# Designing a minibinder against an SMI1/KNR4 family protein

The target, an SMI1/KNR4 family protein from Selenomonas: MEQFVIRAPQAILTRWGHAPTPLPPTMQEKLSRCGDDAVCVRDVLPRLLGVSISAEVSFFADAGQELYMEFPALAEEYLAIADDGQGDLWLMHLRRGTMYFFDHGAWETPLTELAIDFWGFLQLADLMAQWEDFLDEEPSDTSQAEEHLWNAMRELAPGLPETYPFALT

The starting binder: MRVAIRRKLELLRRRLALLERYLALDEEDQEAFMEEAKEAEGDLYEVYGVYEFVKGRTPPNEAFAFYARYFREKIAQYEEELA

A model of the two together, with the target as the first chain:
């Protein structure tokens, strides 16, 4: 019954993080414009640059892929902090501090809010790493494990299983 | 993470092949490509979605060249990781 445990952010940083690397100047400048919530992100994100926690969450080593190739107006409100390994972006809204997924293949509605902050996103990525470890055991039936993972996601945010953009299998 | 990476690698290879096909075509055949993609499903429809998204903002050839380079880099990265 200890499948898919929501770990504290410090435990996640110990497991996945590295010694701090200076933030790219563009990220640092954008984060300096945020309120107090950005202080904690500025201290943590340097430890995650270039880290892949799950197959769908790879933190940029630099400023990352810029939205304004397609959406220059949105670059003022969001910081791209990670990609999904297939051309889409994880964004943090600079004022609200909540996470968004940008799927440019969903051309009518490319942005989806996940209603979690940076800490919840880190915990979500770590849950997905645990899911991927489970899949590497090549289980014959995943249905019970799927339900456990969805329940853990709901503990982070009630609608998270519905807004998470990737299939579990 | 190996199962998830293999799945991602297969998807990237399929999508890269579609982007490279589009980029190798002249303008008339690119239009025909997108008329087909509009009625498709799966990866080809996703390519149509990106085309519709970038249209009017960025020339599709520039956007697709960018994504093809990105996909090549990710494929190489994942192949090395699985080796």
């Amino acid at each position: 019954m200890e499948q898919f445990v929501i770990r504290a952010p410090q435990a996640i940083l110990t497991r996945w993080g590295h010694a701090p690397t200076p933030l790219p100047p563009t990220m640092q400048e954008k984060l300096s414009r945020c309120g107090d919530d950005a202080v904690c992100v500025r201290d943590v994100l340097p430890r995650l640059l270039g880290v892949s926690i799950s197959a769908e969450v790879s933190f940029f080593a630099d400023a990352g892929q810029e939205l304004y190739m397609e959406f220059p107006a949105l670059a003022e409100e969001y910081l791209a902090i990670a990609d999904d390994g297939q051309g889409d972006l994880w964004l943090m809204h600079l004022r609200r501090g909540t996470m968004y997924f940008f799927d440019h293949g969903a051309w009518e509605t490319p942005l989806t809010e996940l209603a979690i902050d940076f800490w919840g996103f880190l915990q979500l990525a770590d849950l997905m790493a645990q899911w991927e470890d489970f899949l590497d055991e090549e289980p014959s039936d995943t249905s019970q494990a799927e339900e456990h993972l969805w329940n853990a996601m709901r503990e982070l945010a009630p609608g998270l299983p519905e807004t998470y953009p990737f299939a579990l299998t | 993470m190996r199962v998830a990476i293999r799945r991602k690698l297969e998807l990237l290879r399929r999508r890269l092949a579609l982007l490279e096909r589009y980029l190798a075509l002249d303008e008339e055949d690119q239009e025909a490509f997108m008329e087909e993609a509009k009625e498709a499903e799966g990866d080809l429809y996703e390519v149509y979605g990106v085309y519709e998204f970038v249209k009017g903002r960025t020339p599709p050839n520039e956007a697709f060249a960018f994504y093809a380079r990105y996909f090549r880099e990710k494929i190489a990265q994942y192949e090395e990781e699985l080796a």

All structures and binding changes here are computed predictions, not measurements.

## 1. M1R

The starting binder is the first template, the best design so far. Its M1 rests on target S54 and makes a backbone hydrogen bond to D136. Does M1R compromise predicted recognition of the target?

No, modelled recognition is essentially unaffected, and the template stays. Arginine keeps both contacts, adding a salt bridge to target E132 and hydrogen bonds to the backbone of S52, I53 and S54. Exposure to water may make these bonds worth little.

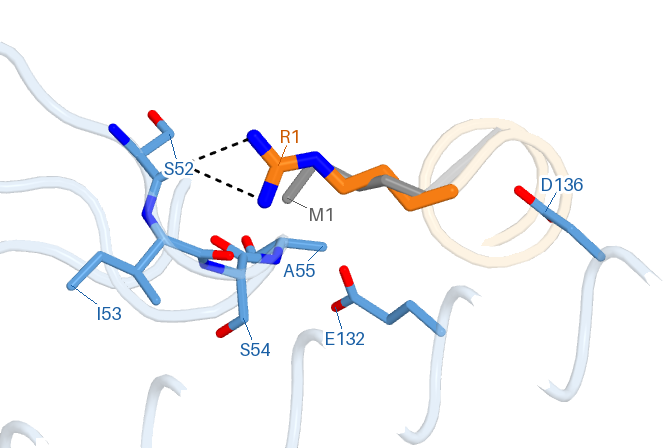
M1R near target S54, E132 and D136, with the old side chain gray, the new one orange and target residues blue. In every panel, a dashed line is a polar contact in that particular model; the discussion ignores those that don't recur across predictions.

## 2. Y78H

Binder Y78, in helix 4, only grazes target A55 and G85. Can Y78H be made without losing predicted binding?

Yes, binding should hold steady, and the template is kept. Histidine finds no lasting contact, and binder K8 stops packing on target Q86. The tyrosine probably contributes little.

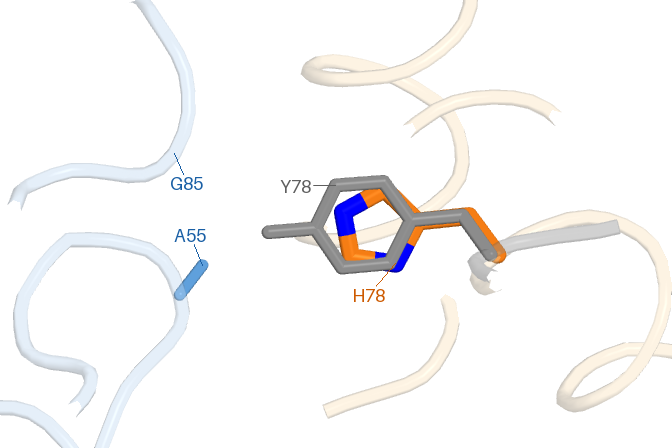
Y78H beside target A55 and G85.

## 3. R7N+K8P+L12Y+Y45F

In binder helix 1, R7 lies against target T169 and L12 against Q86, while K8 forms a salt bridge with E56 and hydrogen bonds to Q86 and the D84 backbone. Binder Y45 brushes target W107. Does R7N+K8P+L12Y+Y45F make the modelled binder less sticky?

Yes, it is predicted to be far less sticky. No reliable bound arrangement emerges, so new contacts cannot be read. Proline is a plausible culprit, since it disrupts helices and removes the lysine's bonds, but no swap is isolated.

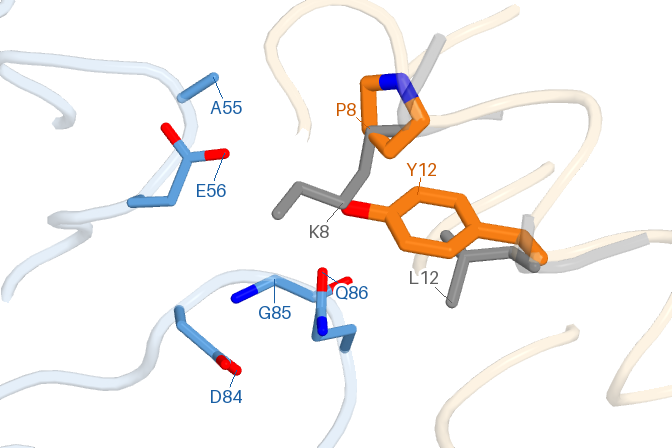
K8P and L12Y, overlaid on the template's pose, near target E56, D84 and Q86.

## 4. A4G+R7P+F53W+F66I

Binder A4 touches target E132, R7 touches T169, and F66 touches M69. Binder F53, in helix 3, sits against target F71, F102, W107 and P110. True or false: A4G+R7P+F53W+F66I changes predicted binding very little.

False; computed binding deteriorates sharply. W53 keeps the phenylalanine's partners and I66 moves to target E66 and E70, but G4 and P7 lose contact. Binder M1 and R2 also lose their backbone bonds to target D136, suggesting that glycine and proline unsettle helix 1.

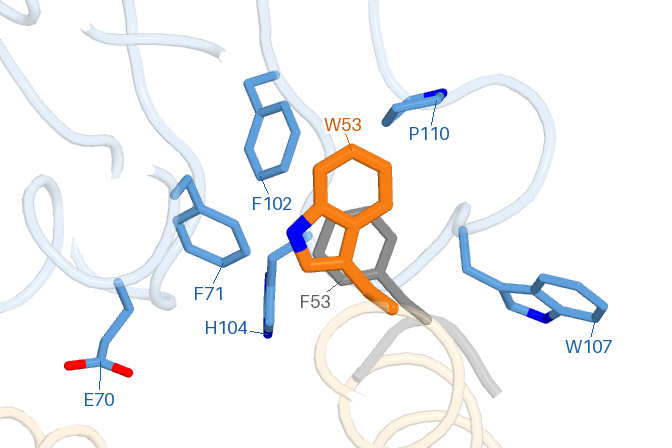
F53W among target F71, F102, W107 and P110.

## 5. R15N+F53A+A63G+F71Y

Binder R15 skims target Q86, binder F71 packs against it, F53 occupies the aromatic patch around W107, and A63 has no regular partner. How would R15N+F53A+A63G+F71Y change predicted engagement?

Modelled engagement is about the same, so the template stands. N15 and G63 make no stable contact, and A53 reaches only target W107. Binder Y71 gains hydrogen bonds to target H104 and the Q86 backbone, and binder Y48 settles against W107. These gains may offset the missing ring.

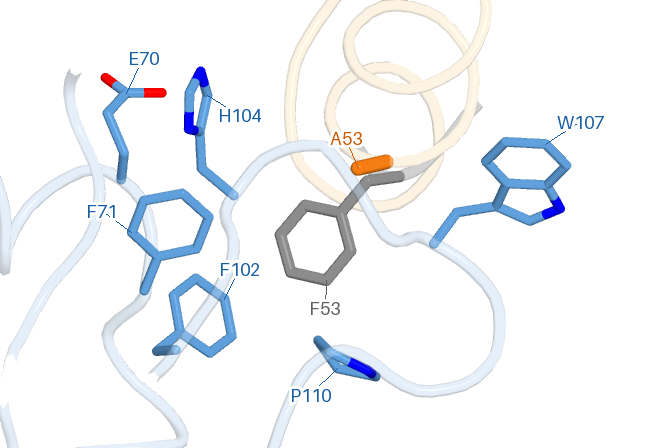
F53A facing target F71, F102 and W107.

## 6. A4E+V50N+F53I+Y70L

Binder A4 meets target E132, V50 meets H104, and F53 covers the aromatic patch. Binder Y70 hydrogen-bonds to target D83 and lies along G85, Q86 and G87. Does A4E+V50N+F53I+Y70L compromise predicted recognition?

Yes, severely in the model, and the binder shifts. N50 gains a backbone bond to target H104, but I53 retains only F102 and L70 hardly makes contact. E4 moves to target A55, while binder R2 and V3 lose their bonds to D136. Repulsion between the new glutamate and target E132 could contribute.

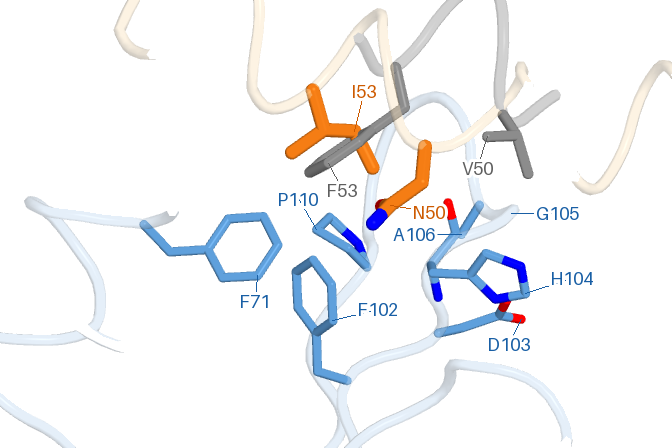
F53I and V50N near target F102 and H104.

## 7. R2K+R7T+L11F+G49H

Binder R2 bonds through its backbone to target D136, R7 contacts T169, L11 contacts Q86, and G49 lightly touches H104, G105 and W107. Can R2K+R7T+L11F+G49H be made without losing predicted binding?

No, binding likely drops steeply. K2 and F11 preserve their contacts, but T7 loses target T169. H49 bonds to the target's G105 backbone and leans on W107, which binder F53 no longer reaches. Crowding there or the lost arginine might be responsible.

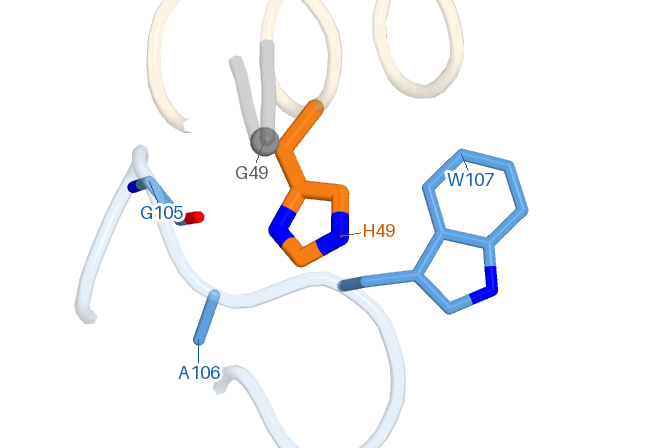
G49H beside target G105 and W107.

## 8. R7N+F53V+A63F+F66Q

Binder R7 rests on target T169, F53 on the aromatic patch and F66 on M69, while A63 is unengaged. Is the binder predicted to be less sticky with R7N+F53V+A63F+F66Q?

Yes, much less sticky in the model. F63 reaches target E70 and F71, but V53 holds only F71 and W107, Q66 just brushes E70, and N7 has no steady partner. Since design 5 tolerates alanine at 53, a smaller residue there seems an incomplete explanation. The recurring loss of R7 is suspect.

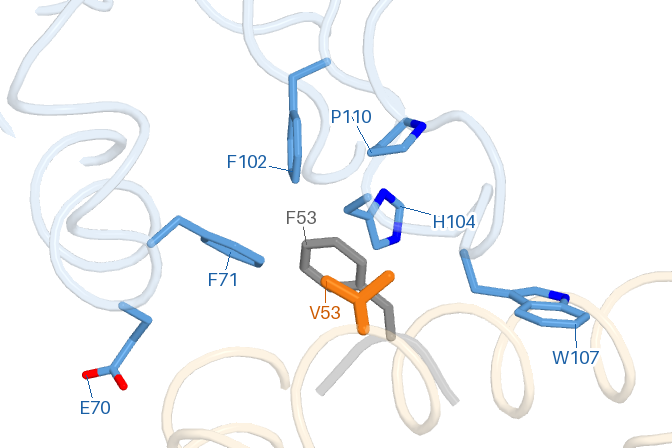
F53V facing target F71, F102 and W107.

## 9. Y67S

Binder Y67, in helix 4, packs against target H104. True or false: Y67S changes predicted binding very little.

False; modelled binding deteriorates. Serine loses the contact, the binder shifts, and its L12, V50 and F53 let go of target Q86, H104 and W107, respectively. This lone swap suggests that the tyrosine ring helps seat the wider interface.

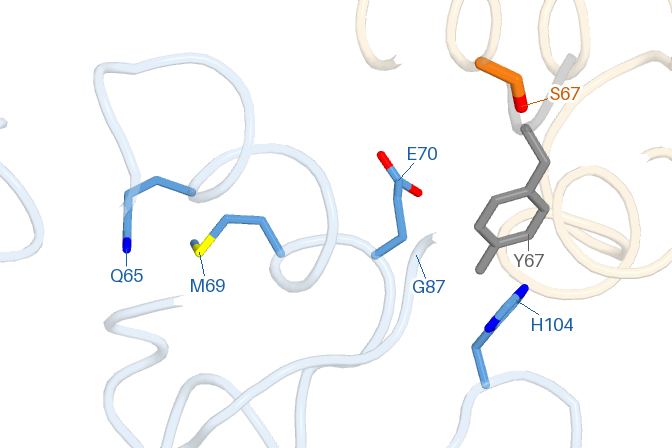
Y67S near target M69, G87 and H104.

## 10. R15L+E46M+F53L+F66Y

Binder R15 grazes target Q86, E46 sits near the similarly charged D103, F53 contacts the aromatic patch, and F66 touches M69. How would R15L+E46M+F53L+F66Y change predicted engagement?

It leaves computed engagement roughly unchanged, and the template remains. L53 packs on target F71, F102, H104 and W107, apparently a reasonable hydrophobic substitute. Y66 meets target E66, L15 has no lasting contact, and M46 skims G105. Removing the negative charge brings no net gain in this combination.

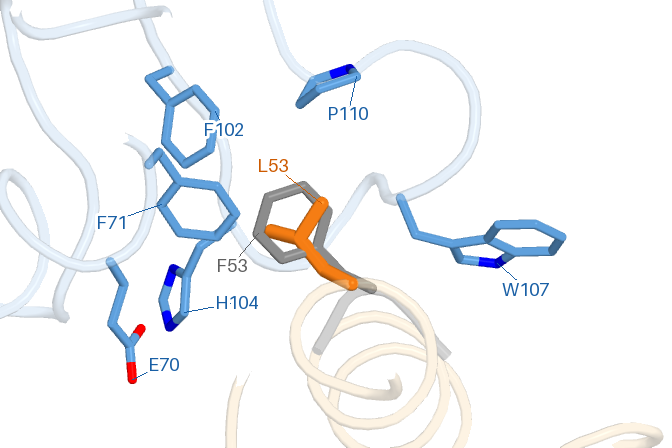
L53 replacing F53 among target F71, F102, H104 and W107.

## 11. E46Y+E52D+T58V+Y70L

Binder E46 lies near target D103, E52 packs on W107, and loop residue T58 brushes E70. Binder Y70 bonds to target D83 and covers G85 to G87. Does E46Y+E52D+T58V+Y70L compromise predicted recognition?

No, modelled recognition improves, and this design becomes the template. Y46 hydrogen-bonds to target H104 and packs on H104 and G105, while binder Y45 gains a hydrogen bond to W107. D52 stays on W107, V58 is unengaged, and L70 only grazes G87. Trading charge repulsion for a ring that can hydrogen-bond plausibly helps, though no swap is tested alone. Y70L also appears in design 6, so it cannot by itself account for both outcomes.

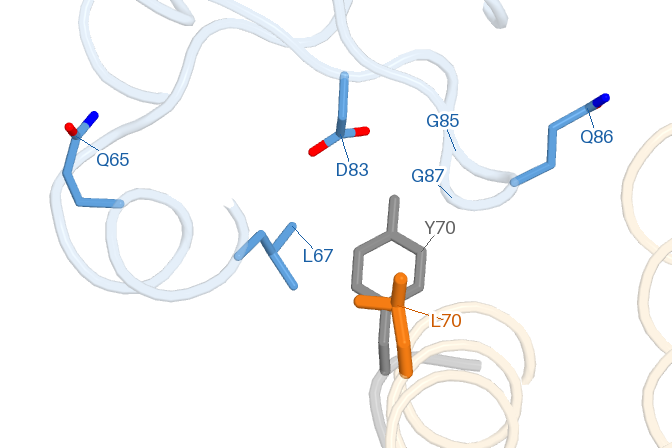
Y70L beside target D83, G85, Q86 and G87.

## 12. M1I+K8R+L11M+D52K

In the new template, M1 contacts target S54, A55 and D136, K8 bonds to E56, D84 and Q86, L11 touches Q86, and D52 touches W107. Can M1I+K8R+L11M+D52K be made without losing predicted binding?

No, binding likely drops. All four replacements keep the same contacts, although binder Y45 loses its hydrogen bond to target W107. The contacts offer little further explanation.

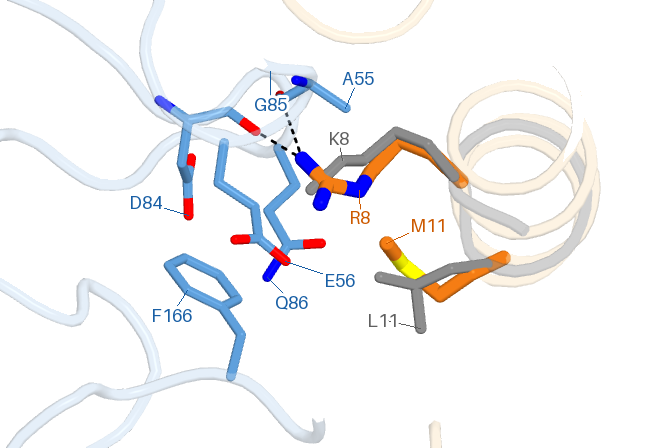
K8R and L11M near target E56, D84 and Q86.

## 13. M1K+R2Y+K8Y+V50L

Binder M1 and R2 bond through their backbones to target D136, with M1 also on S54 and A55. Binder K8 links target E56, D84 and Q86, and V50 rests on H104. Does M1K+R2Y+K8Y+V50L make the modelled binder less sticky?

Yes, it is predicted to be less sticky. The D136 bonds survive and L50 stays on target H104, but K1 leaves S54 and A55. Y8 hydrogen-bonds to target E56 yet loses the salt bridge and the bonds to D84 and Q86. Binder K74 also loses its salt bridge to target D83, and Y45 its bond to W107. Weaker pairing with the acidic loops may explain the decline.

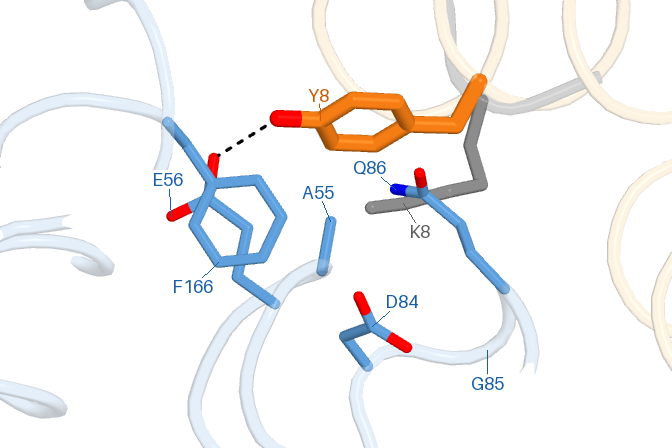
K8Y near target A55, E56 and Q86.

## 14. D52R

Binder D52, in helix 3, lies against target W107. True or false: D52R changes predicted binding very little.

False; computed binding improves, and this becomes the template. R52 still packs on target W107, and binder R57 now reaches target F71. Arginine's long side chain and flat, positive tip may suit the tryptophan ring. Lysine here accompanies a loss in design 12, but the other swaps there cloud the comparison.

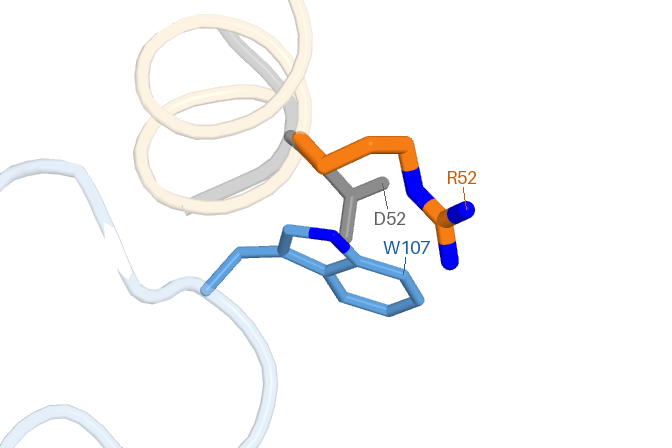
D52R against target W107.

## 15. R7F+V54I+R57D+L70G

Binder R7 contacts target T169, V54 contacts M69, R57 contacts F71, and L70 skims G87. How would R7F+V54I+R57D+L70G change predicted engagement?

It greatly weakens modelled engagement. None of the new residues holds a steady contact, the binder shifts, and its Y45 and Y46 lose their hydrogen bonds to target W107 and H104. Lost packing and a helix loosened by glycine could both contribute.

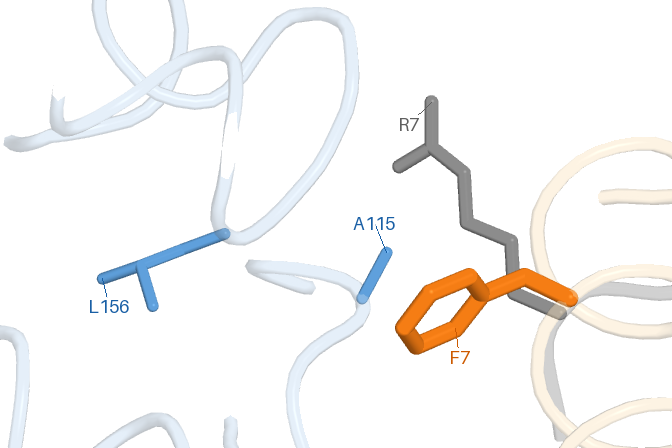
R7F, with the old binder overlaid on the new pose, and target A115 and L156.

## What the predictions favor

Design 14 is the best overall. It carries E46Y+E52R+T58V+Y70L and is predicted to bind far better than the starting binder, with a confidently modelled interface.

Its sequence: MRVAIRRKLELLRRRLALLERYLALDEEDQEAFMEEAKEAEGDLYYVYGVYRFVKGRVPPNEAFAFYARLFREKIAQYEEELA

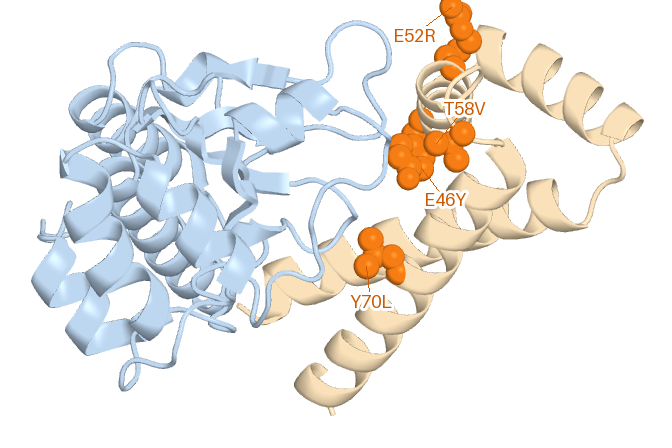
The final complex, with the target pale blue, the binder pale orange and side chains that differ from the start as orange spheres.

The predictions favor a binder that covers target H104 and W107. Single swaps give the clearest evidence, supporting tyrosine over serine at binder position 67 and arginine over aspartate at 52. Tyrosines at 45 and 46 supply hydrogen bonds to the same region. Binder F53 covers the aromatic patch, although leucine and alanine are tolerated in combination with other swaps.

Along helix 1, the models favor keeping the backbone bonds to target D136, along with binder R7 against T169 and K8 against E56, D84 and Q86. Every design replacing R7 fares far worse and every one replacing K8 also loses ground, though neither is changed alone. Binder K74 pairs with target D83, whereas positions 1, 15 and 78 look more forgiving.

The likeliest things to avoid are proline in helix 1, acidic side chains beside target E132 or D103, and a small residue at binder position 67.